Client: A phenylalanine on one of the target's strands stands out at this site, with the binder's helices gathered against it. The target is a DUF2314 domain-containing protein from Pseudomonadota, and the binder is a 73-residue minibinder.

Target sequence: MMKFALMLLPLFSGLSYAAEKIADKHQMVNVQDKNMAMAMEKARSTLDSFLAMSRNPPAGATGFKLKVMMSDDNGVEHFWMSPFKEVNSGFAGILANEPKVVKSVEWGKFYVFKREQISDWGYERDGKQMGSFTVCALFKSMPKDEVARYKKDYGFTCES

Starting binder: MKPVRFSDPPVTEEDLKKSLKKEGNADHLEFFENIDYYAEKTKGVEIKSKGYIDPEMNKLLEDLFEEFKKEKS

The two are predicted to dock like this:
């Protein structure tokens, strides 16, 4: 059963792209799912503090963003929305990633979403990425030299 | 089985703004910053979603944006 689970690691080019499900593979997918679930729970449990900060930013804090789960017939994809605005009955934002799975949405367009769709948050301060817990979860399954490049280029520290 | 993807590291707000300007959509950010006000004051509607993707609301936003652009021309 572990062998078919390897196909569930779509982030590794050799094993998981087509599976969209199981690969190695079962054990690795389960570990990645747990890390991702913990990351999303951390983001959701701290979301109110983040939103309060976004309304009255401290000096040097910029690039406030939300990661939002979207779904269509092709699957599920989590997108960064930046900028975003709190509205009377939820949120609006500009989709800031090129869709690769959920093709019913488009990069650079406006979307309305509910709080329940939010899976992460982030901002920049002093050249460092704050929050972005789901990105740090993804790093755990990526090649180390690629992780090092992201840390250098974007300021991720993932200290915890 | 349907795939699940988590997007790559964040795109900076500056990169998004440059891309919108390149595509002739520089007004997106101005409209967006006033979107709740514009919807309520010009169309009498509240911005909200009925689901995880709301095609009717998305269409409404698109129509409002086109009207916004015409007023600026």

Consultant: That is target Phe110. Every structure and outcome here comes from computational prediction, with nothing measured in a lab. Each variant is compared with the baseline, the best design so far.

Client: Take M1K+R5P+K48H. Binder Met1 touches target Lys21, and Lys48 grazes target Ser89 and Val112. Binder Arg5, on a strand, pairs its backbone with target Val76 and His78 and salt-bridges Glu77.

Consultant: This is a poorer predicted binder, with no reliable placement. Proline lacks a backbone NH and may disrupt strand pairing, though the edits aren't separated.

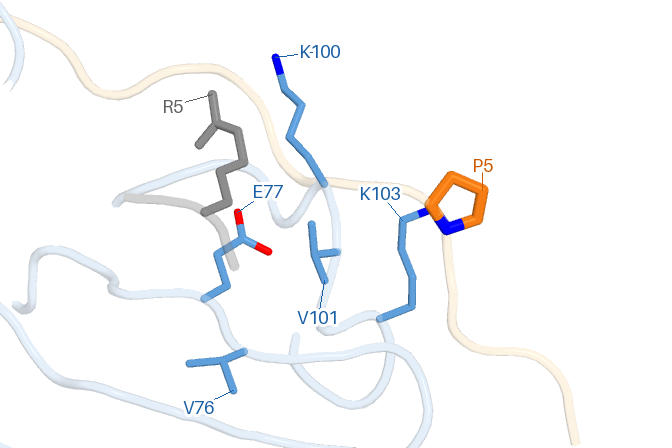
R5P overlaid on the baseline pose near target Val76 and Glu77, with the old side chain gray, the new orange and the target blue. Here and below, any dashes link polar atoms that lie close in one sampled model; the description keeps to bonds found in a majority of the models.

Client: What about A39L? Binder Ala39, in helix 2, has no steady contact.

Consultant: Predicted binding is about the same, so the baseline stays. Leucine reaches target Val87, but hydrogen bonds elsewhere are both gained and lost, perhaps cancelling out.

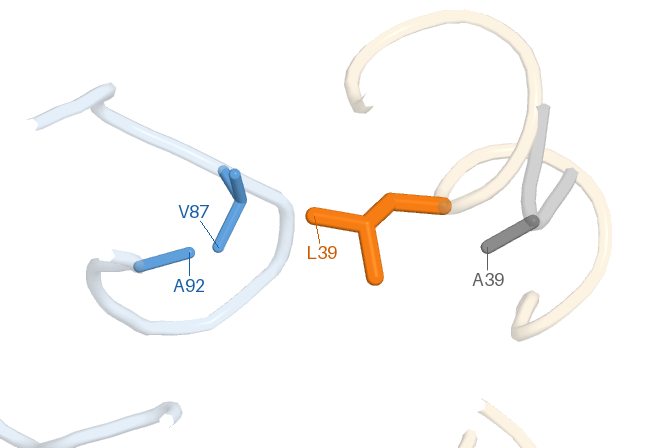
A39L near target Val87 and Ala92, with the old binder overlaid on the new pose.

Client: R5Y+E46I replaces the salt-bridging arginine and a loop glutamate resting on target Asn88.

Consultant: The pair is computed to be unfavorable, and its docking is uncertain. Losing the positive charge beside target Glu77 is one possible cause.

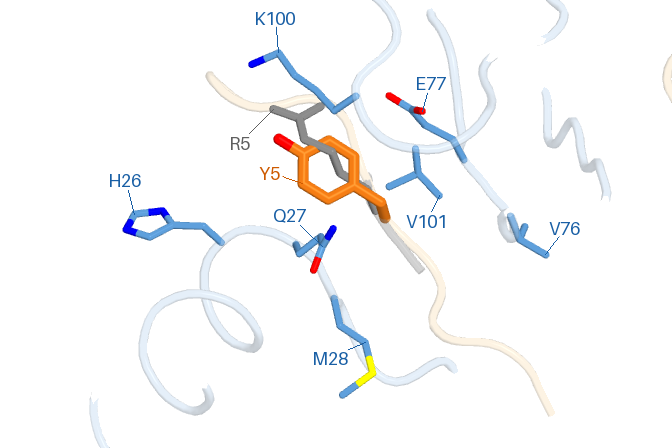
R5Y near target Glu77, Lys100 and Val101.

Client: And F6A+H28L+S49A? Binder Phe6 nestles among target Met36, Met40, His78 and Leu138. Binder His28 touches target Phe110, and binder Ser49 meets target Val112.

Consultant: That gives a poorer predicted binder with no dependable pose. Alanine probably leaves the largely hydrophobic pocket underfilled, but the other edits may contribute.

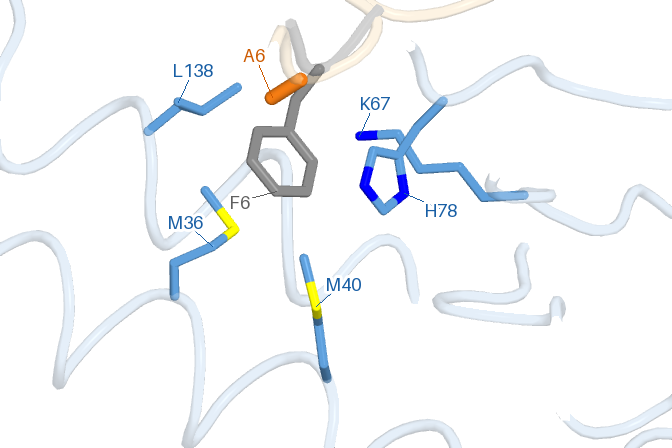
F6A among target Met36, Met40, His78 and Leu138.

Client: In P3K+F32D, binder Pro3 pairs with target Val76 and touches Val101. Binder Phe32, in helix 2, covers a target patch including Pro83, Phe84, Ala92, Ile94 and Phe110.

Consultant: The variant is a far poorer predicted binder and cannot be placed confidently. Burying aspartate's charge on that nonpolar patch is a likely cost.

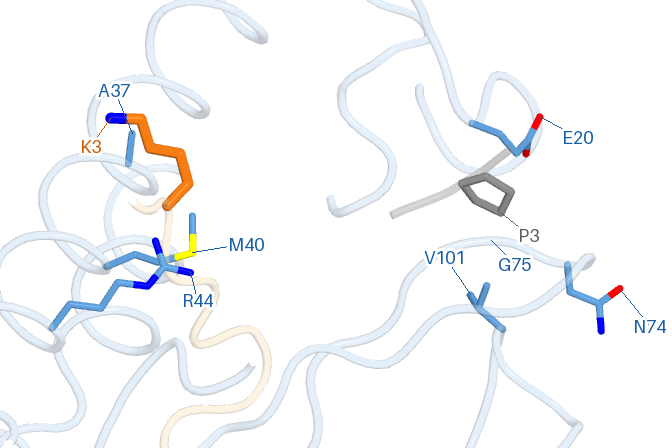
P3K overlaid on the baseline pose near target Gly75 and Val101.

Client: How does R5K fare alone? Besides its salt bridge, the arginine lies against target Lys100 and Val101.

Consultant: It is computed to be unfavorable, with no trustworthy pose. Charge alone seems insufficient; arginine's reach and flat, hydrogen-bonding tip may matter.

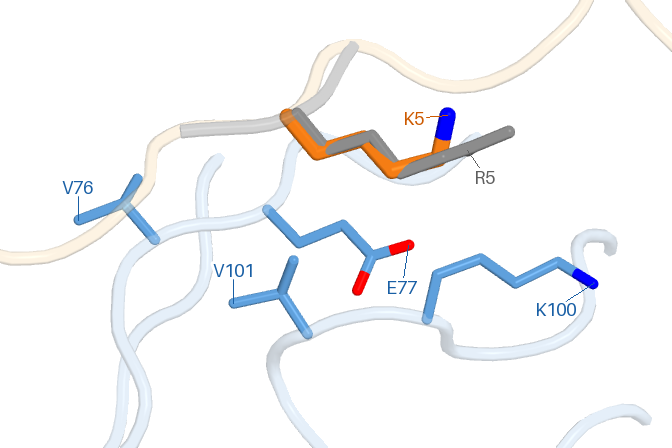
R5K near target Glu77, Lys100 and Val101.

Client: F32Y adds a hydroxyl to the ring covering the patch around target Ile94.

Consultant: The computed effect is roughly neutral, and the edit isn't kept. The pose shifts, leaving tyrosine on target Pro83 and Ile94, perhaps to accommodate the hydroxyl.

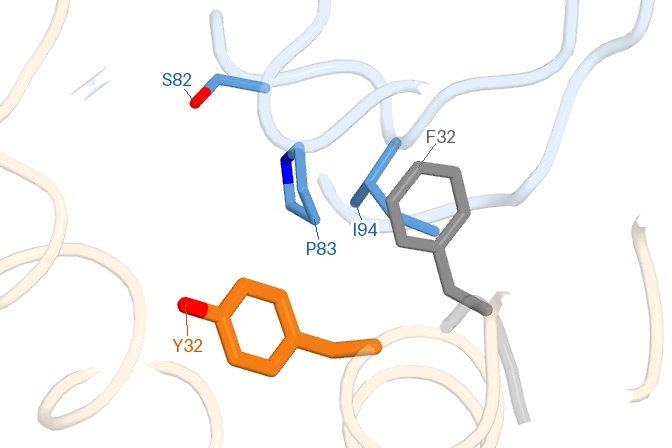
F32Y near target Pro83 and Ile94, with the old binder overlaid on the new pose.

Client: What about N25Y? Binder Asn25, in helix 2, has no consistent partner.

Consultant: This is a better predicted binder and becomes the baseline. Tyrosine lies against target Trp107 and Gly108, hydrogen-bonding to Glu106 and the Trp107 backbone. It apparently spans a gap that asparagine cannot.

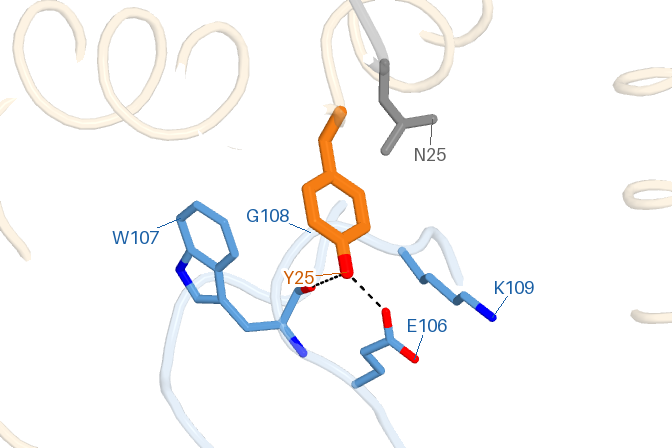
N25Y beside target Glu106, Trp107 and Gly108.

Client: Y25L+F32D changes that tyrosine and the phenylalanine over target Ile94.

Consultant: Together they are computed to be strongly unfavorable, leaving the docking unresolved. Both variants containing F32D fall sharply, which suggests a buried-charge penalty, though neither isolates it.

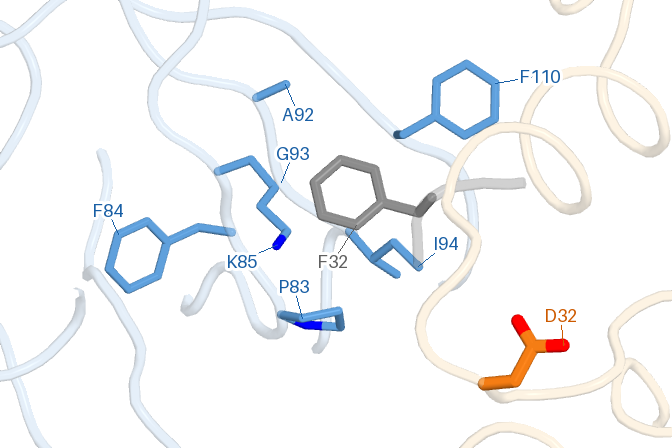
F32D overlaid on the baseline pose near target Phe84, Ile94 and Phe110.

Client: And H28I+L29V? In helix 2, binder His28 touches target Lys109 and Phe110, while binder Leu29 touches target Pro83.

Consultant: A poorer predicted binder results. Isoleucine meets target Ile94 instead, valine has no steady contact, and binder Tyr25 loses its bond to target Glu106. Beta-branched residues may also suit this helix less well.

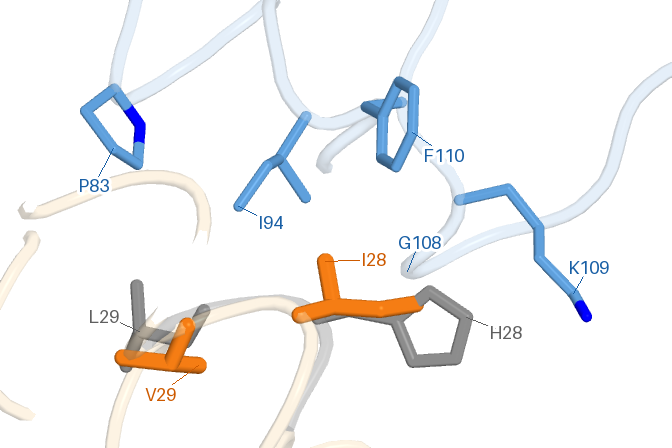
H28I+L29V near target Pro83, Ile94, Lys109 and Phe110.

Client: F32M replaces the ring on the target's Ile94 patch with a flexible chain.

Consultant: It is computed to be favorable and is carried forward. Methionine keeps the patch contacts except target Phe110, and binder Ile47 gains target Ser89. A pliable nonpolar chain may fit this surface more comfortably.

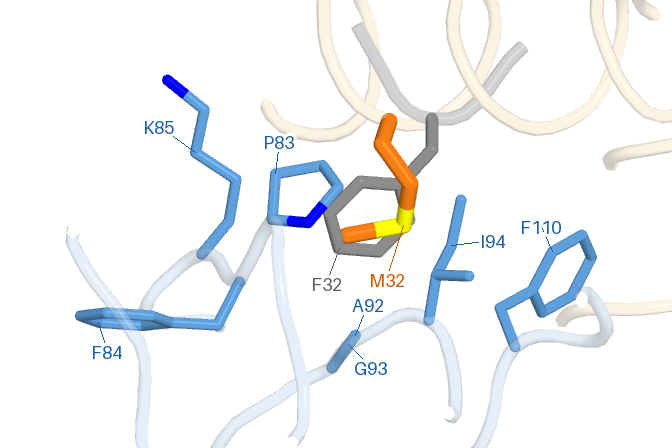
F32M against target Pro83, Phe84, Ala92 and Ile94.

Client: In K50N+N58Q, binder loop residue Lys50 grazes target Met69. Binder Asn58, in helix 3, only brushes target Tyr111 and Val112.

Consultant: The baseline moves to this variant, a better predicted binder. The new asparagine remains peripheral, while glutamine rests on target Tyr111 and hydrogen-bonds to the Phe110 backbone. Its extra length may help, though either edit could be responsible.

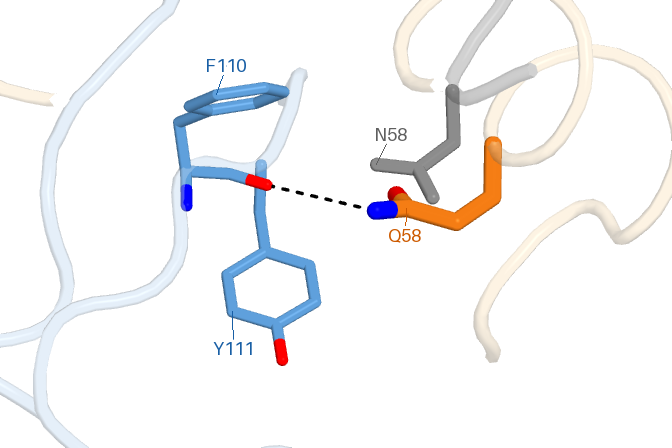
N58Q beside target Phe110 and Tyr111.

Client: Consider L16T+H28M+Y52R. Binder Leu16 touches target Ser82 and Ala96, and binder His28 meets target Phe110. Binder Tyr52 lies along target Ser71 and hydrogen-bonds to Asp72's backbone and Asp73.

Consultant: The set is computed to be unfavorable. Arginine salt-bridges target Asp73 and methionine touches target Ile94 and Phe110, but threonine scarcely reaches leucine's partners. Lost packing may outweigh the new charge pair.

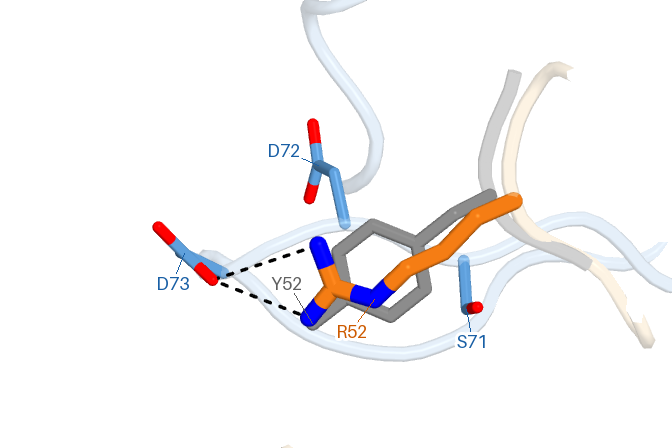
Y52R near target Ser71, Asp72 and Asp73.

Client: What of D15E+E23D, in helix 1? Binder Asp15 has no steady contact, and binder Glu23 leans on target Trp107.

Consultant: This better predicted binder becomes the baseline. Binder Glu15 hydrogen-bonds to target Tyr154, and binder Asp23 to target Trp107. Charge is unchanged, so side-chain length probably matters.

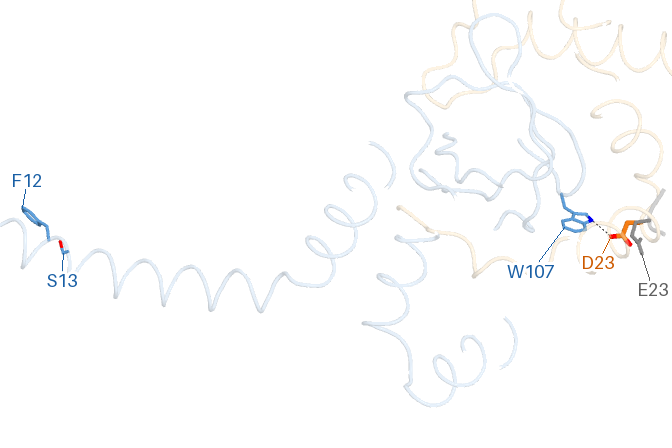
E23D beside target Trp107.

Client: And I35L+S49A+S73A? Binder Ile35 touches target Lys85 and Val87, binder Ser49 hydrogen-bonds to target Gln117, and the binder's terminal Ser73 has no regular partner.

Consultant: The combination is computed to be favorable and is kept. Leucine retains isoleucine's partners, binder Ala49 loses the hydrogen bond, and Ala73 stays free. Binder Asp36 gains a salt bridge to target Lys85, and binder Met32 reaches target Phe110. Helix 2 may settle better, but the edited residues' own contacts don't explain the gain.

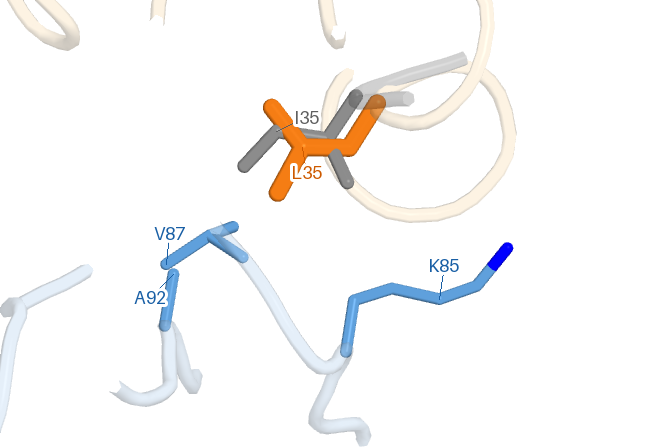
I35L near target Lys85, Val87 and Ala92.

Client: In K2H+G51L, binder Lys2 runs along target Asp73, Asn74 and Gly75, bonding to Asp73's backbone. Binder Gly51, in a loop, pairs backbones with target Ser71.

Consultant: That makes a far poorer predicted binder. Histidine retains only target Gly75, while leucine keeps the backbone bond and adds target Met69. Lost lysine contacts or strain from replacing glycine could be responsible.

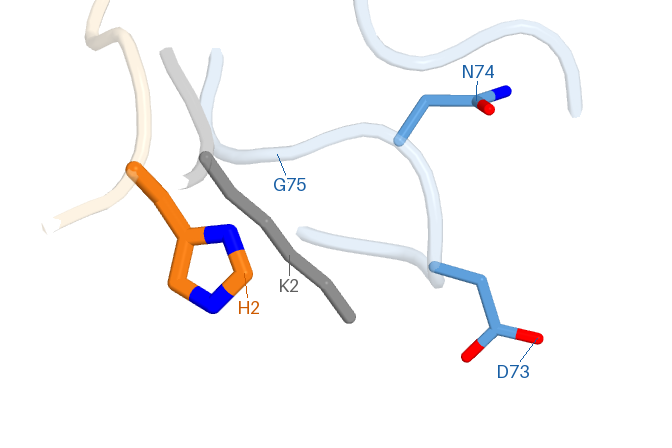
K2H near target Asp73, Asn74 and Gly75.

Client: What about D23E+E33K+L35F? Binder Asp23 bonds to target Trp107, binder Glu33 grazes target Lys85, and binder Leu35 touches target Lys85 and Val87.

Consultant: These are computed to be unfavorable together. Glutamate touches target Trp107 without the hydrogen bond, and lysine finds no steady partner. Phenylalanine adds target Ala92, but binder Met32 loses target Gly93 and Phe110, possibly through crowding.

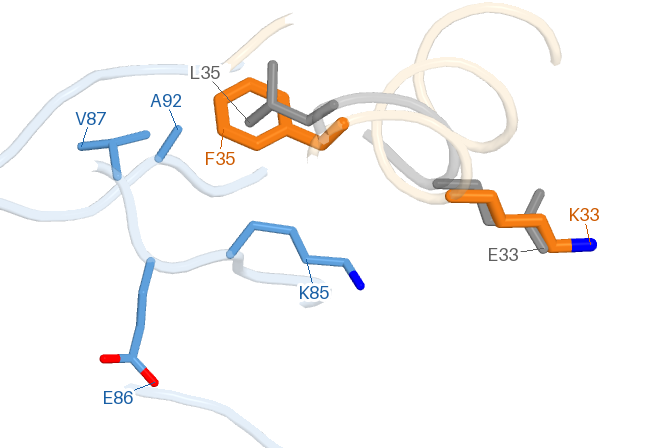
E33K+L35F near target Lys85, Glu86, Val87 and Ala92.

Client: Which design comes out best overall?

Consultant: The one carrying D15E+E23D+N25Y+F32M+I35L+S49A+K50N+N58Q+S73A. It is a far better predicted binder than the start, with a confidently modelled interface.

Final binder: MKPVRFSDPPVTEEELKKSLKKDGYADHLEFMENLDYYAEKTKGVEIKANGYIDPEMQKLLEDLFEEFKKEKA

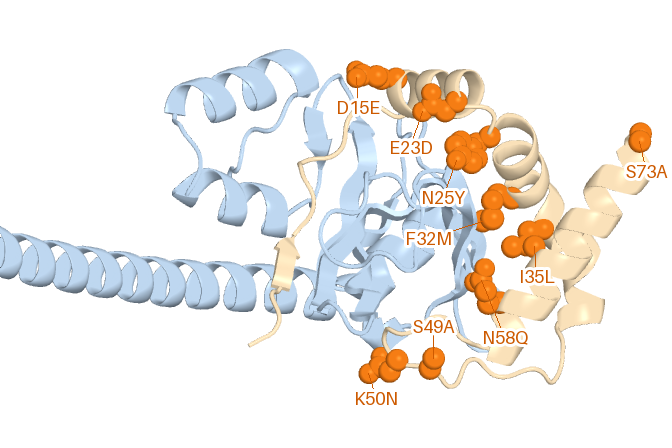
The final complex, with the target pale blue, the binder pale orange and side chains that differ from the start as orange spheres.

Client: So what does this target want from a binder?

Consultant: The predictions favor a binder strand paired with target Val76 and His78, with arginine at position 5 facing target Glu77 and, probably, a large hydrophobic residue at 6. In binder helix 2, they favor tyrosine at 25 against target Trp107 and methionine at 32 on the nonpolar patch beside target Phe110, where phenylalanine and tyrosine are tolerated.

Grouped edits give more tentative support to binder Glu15, Asp23 and Gln58 for hydrogen bonds and Leu35 for packing, and to keeping Lys2, Leu16, His28, Leu29 and Gly51. The predictions argue against replacing binder Arg5, even with lysine, and, from combined edits, against shrinking Phe6 or putting aspartate at 32.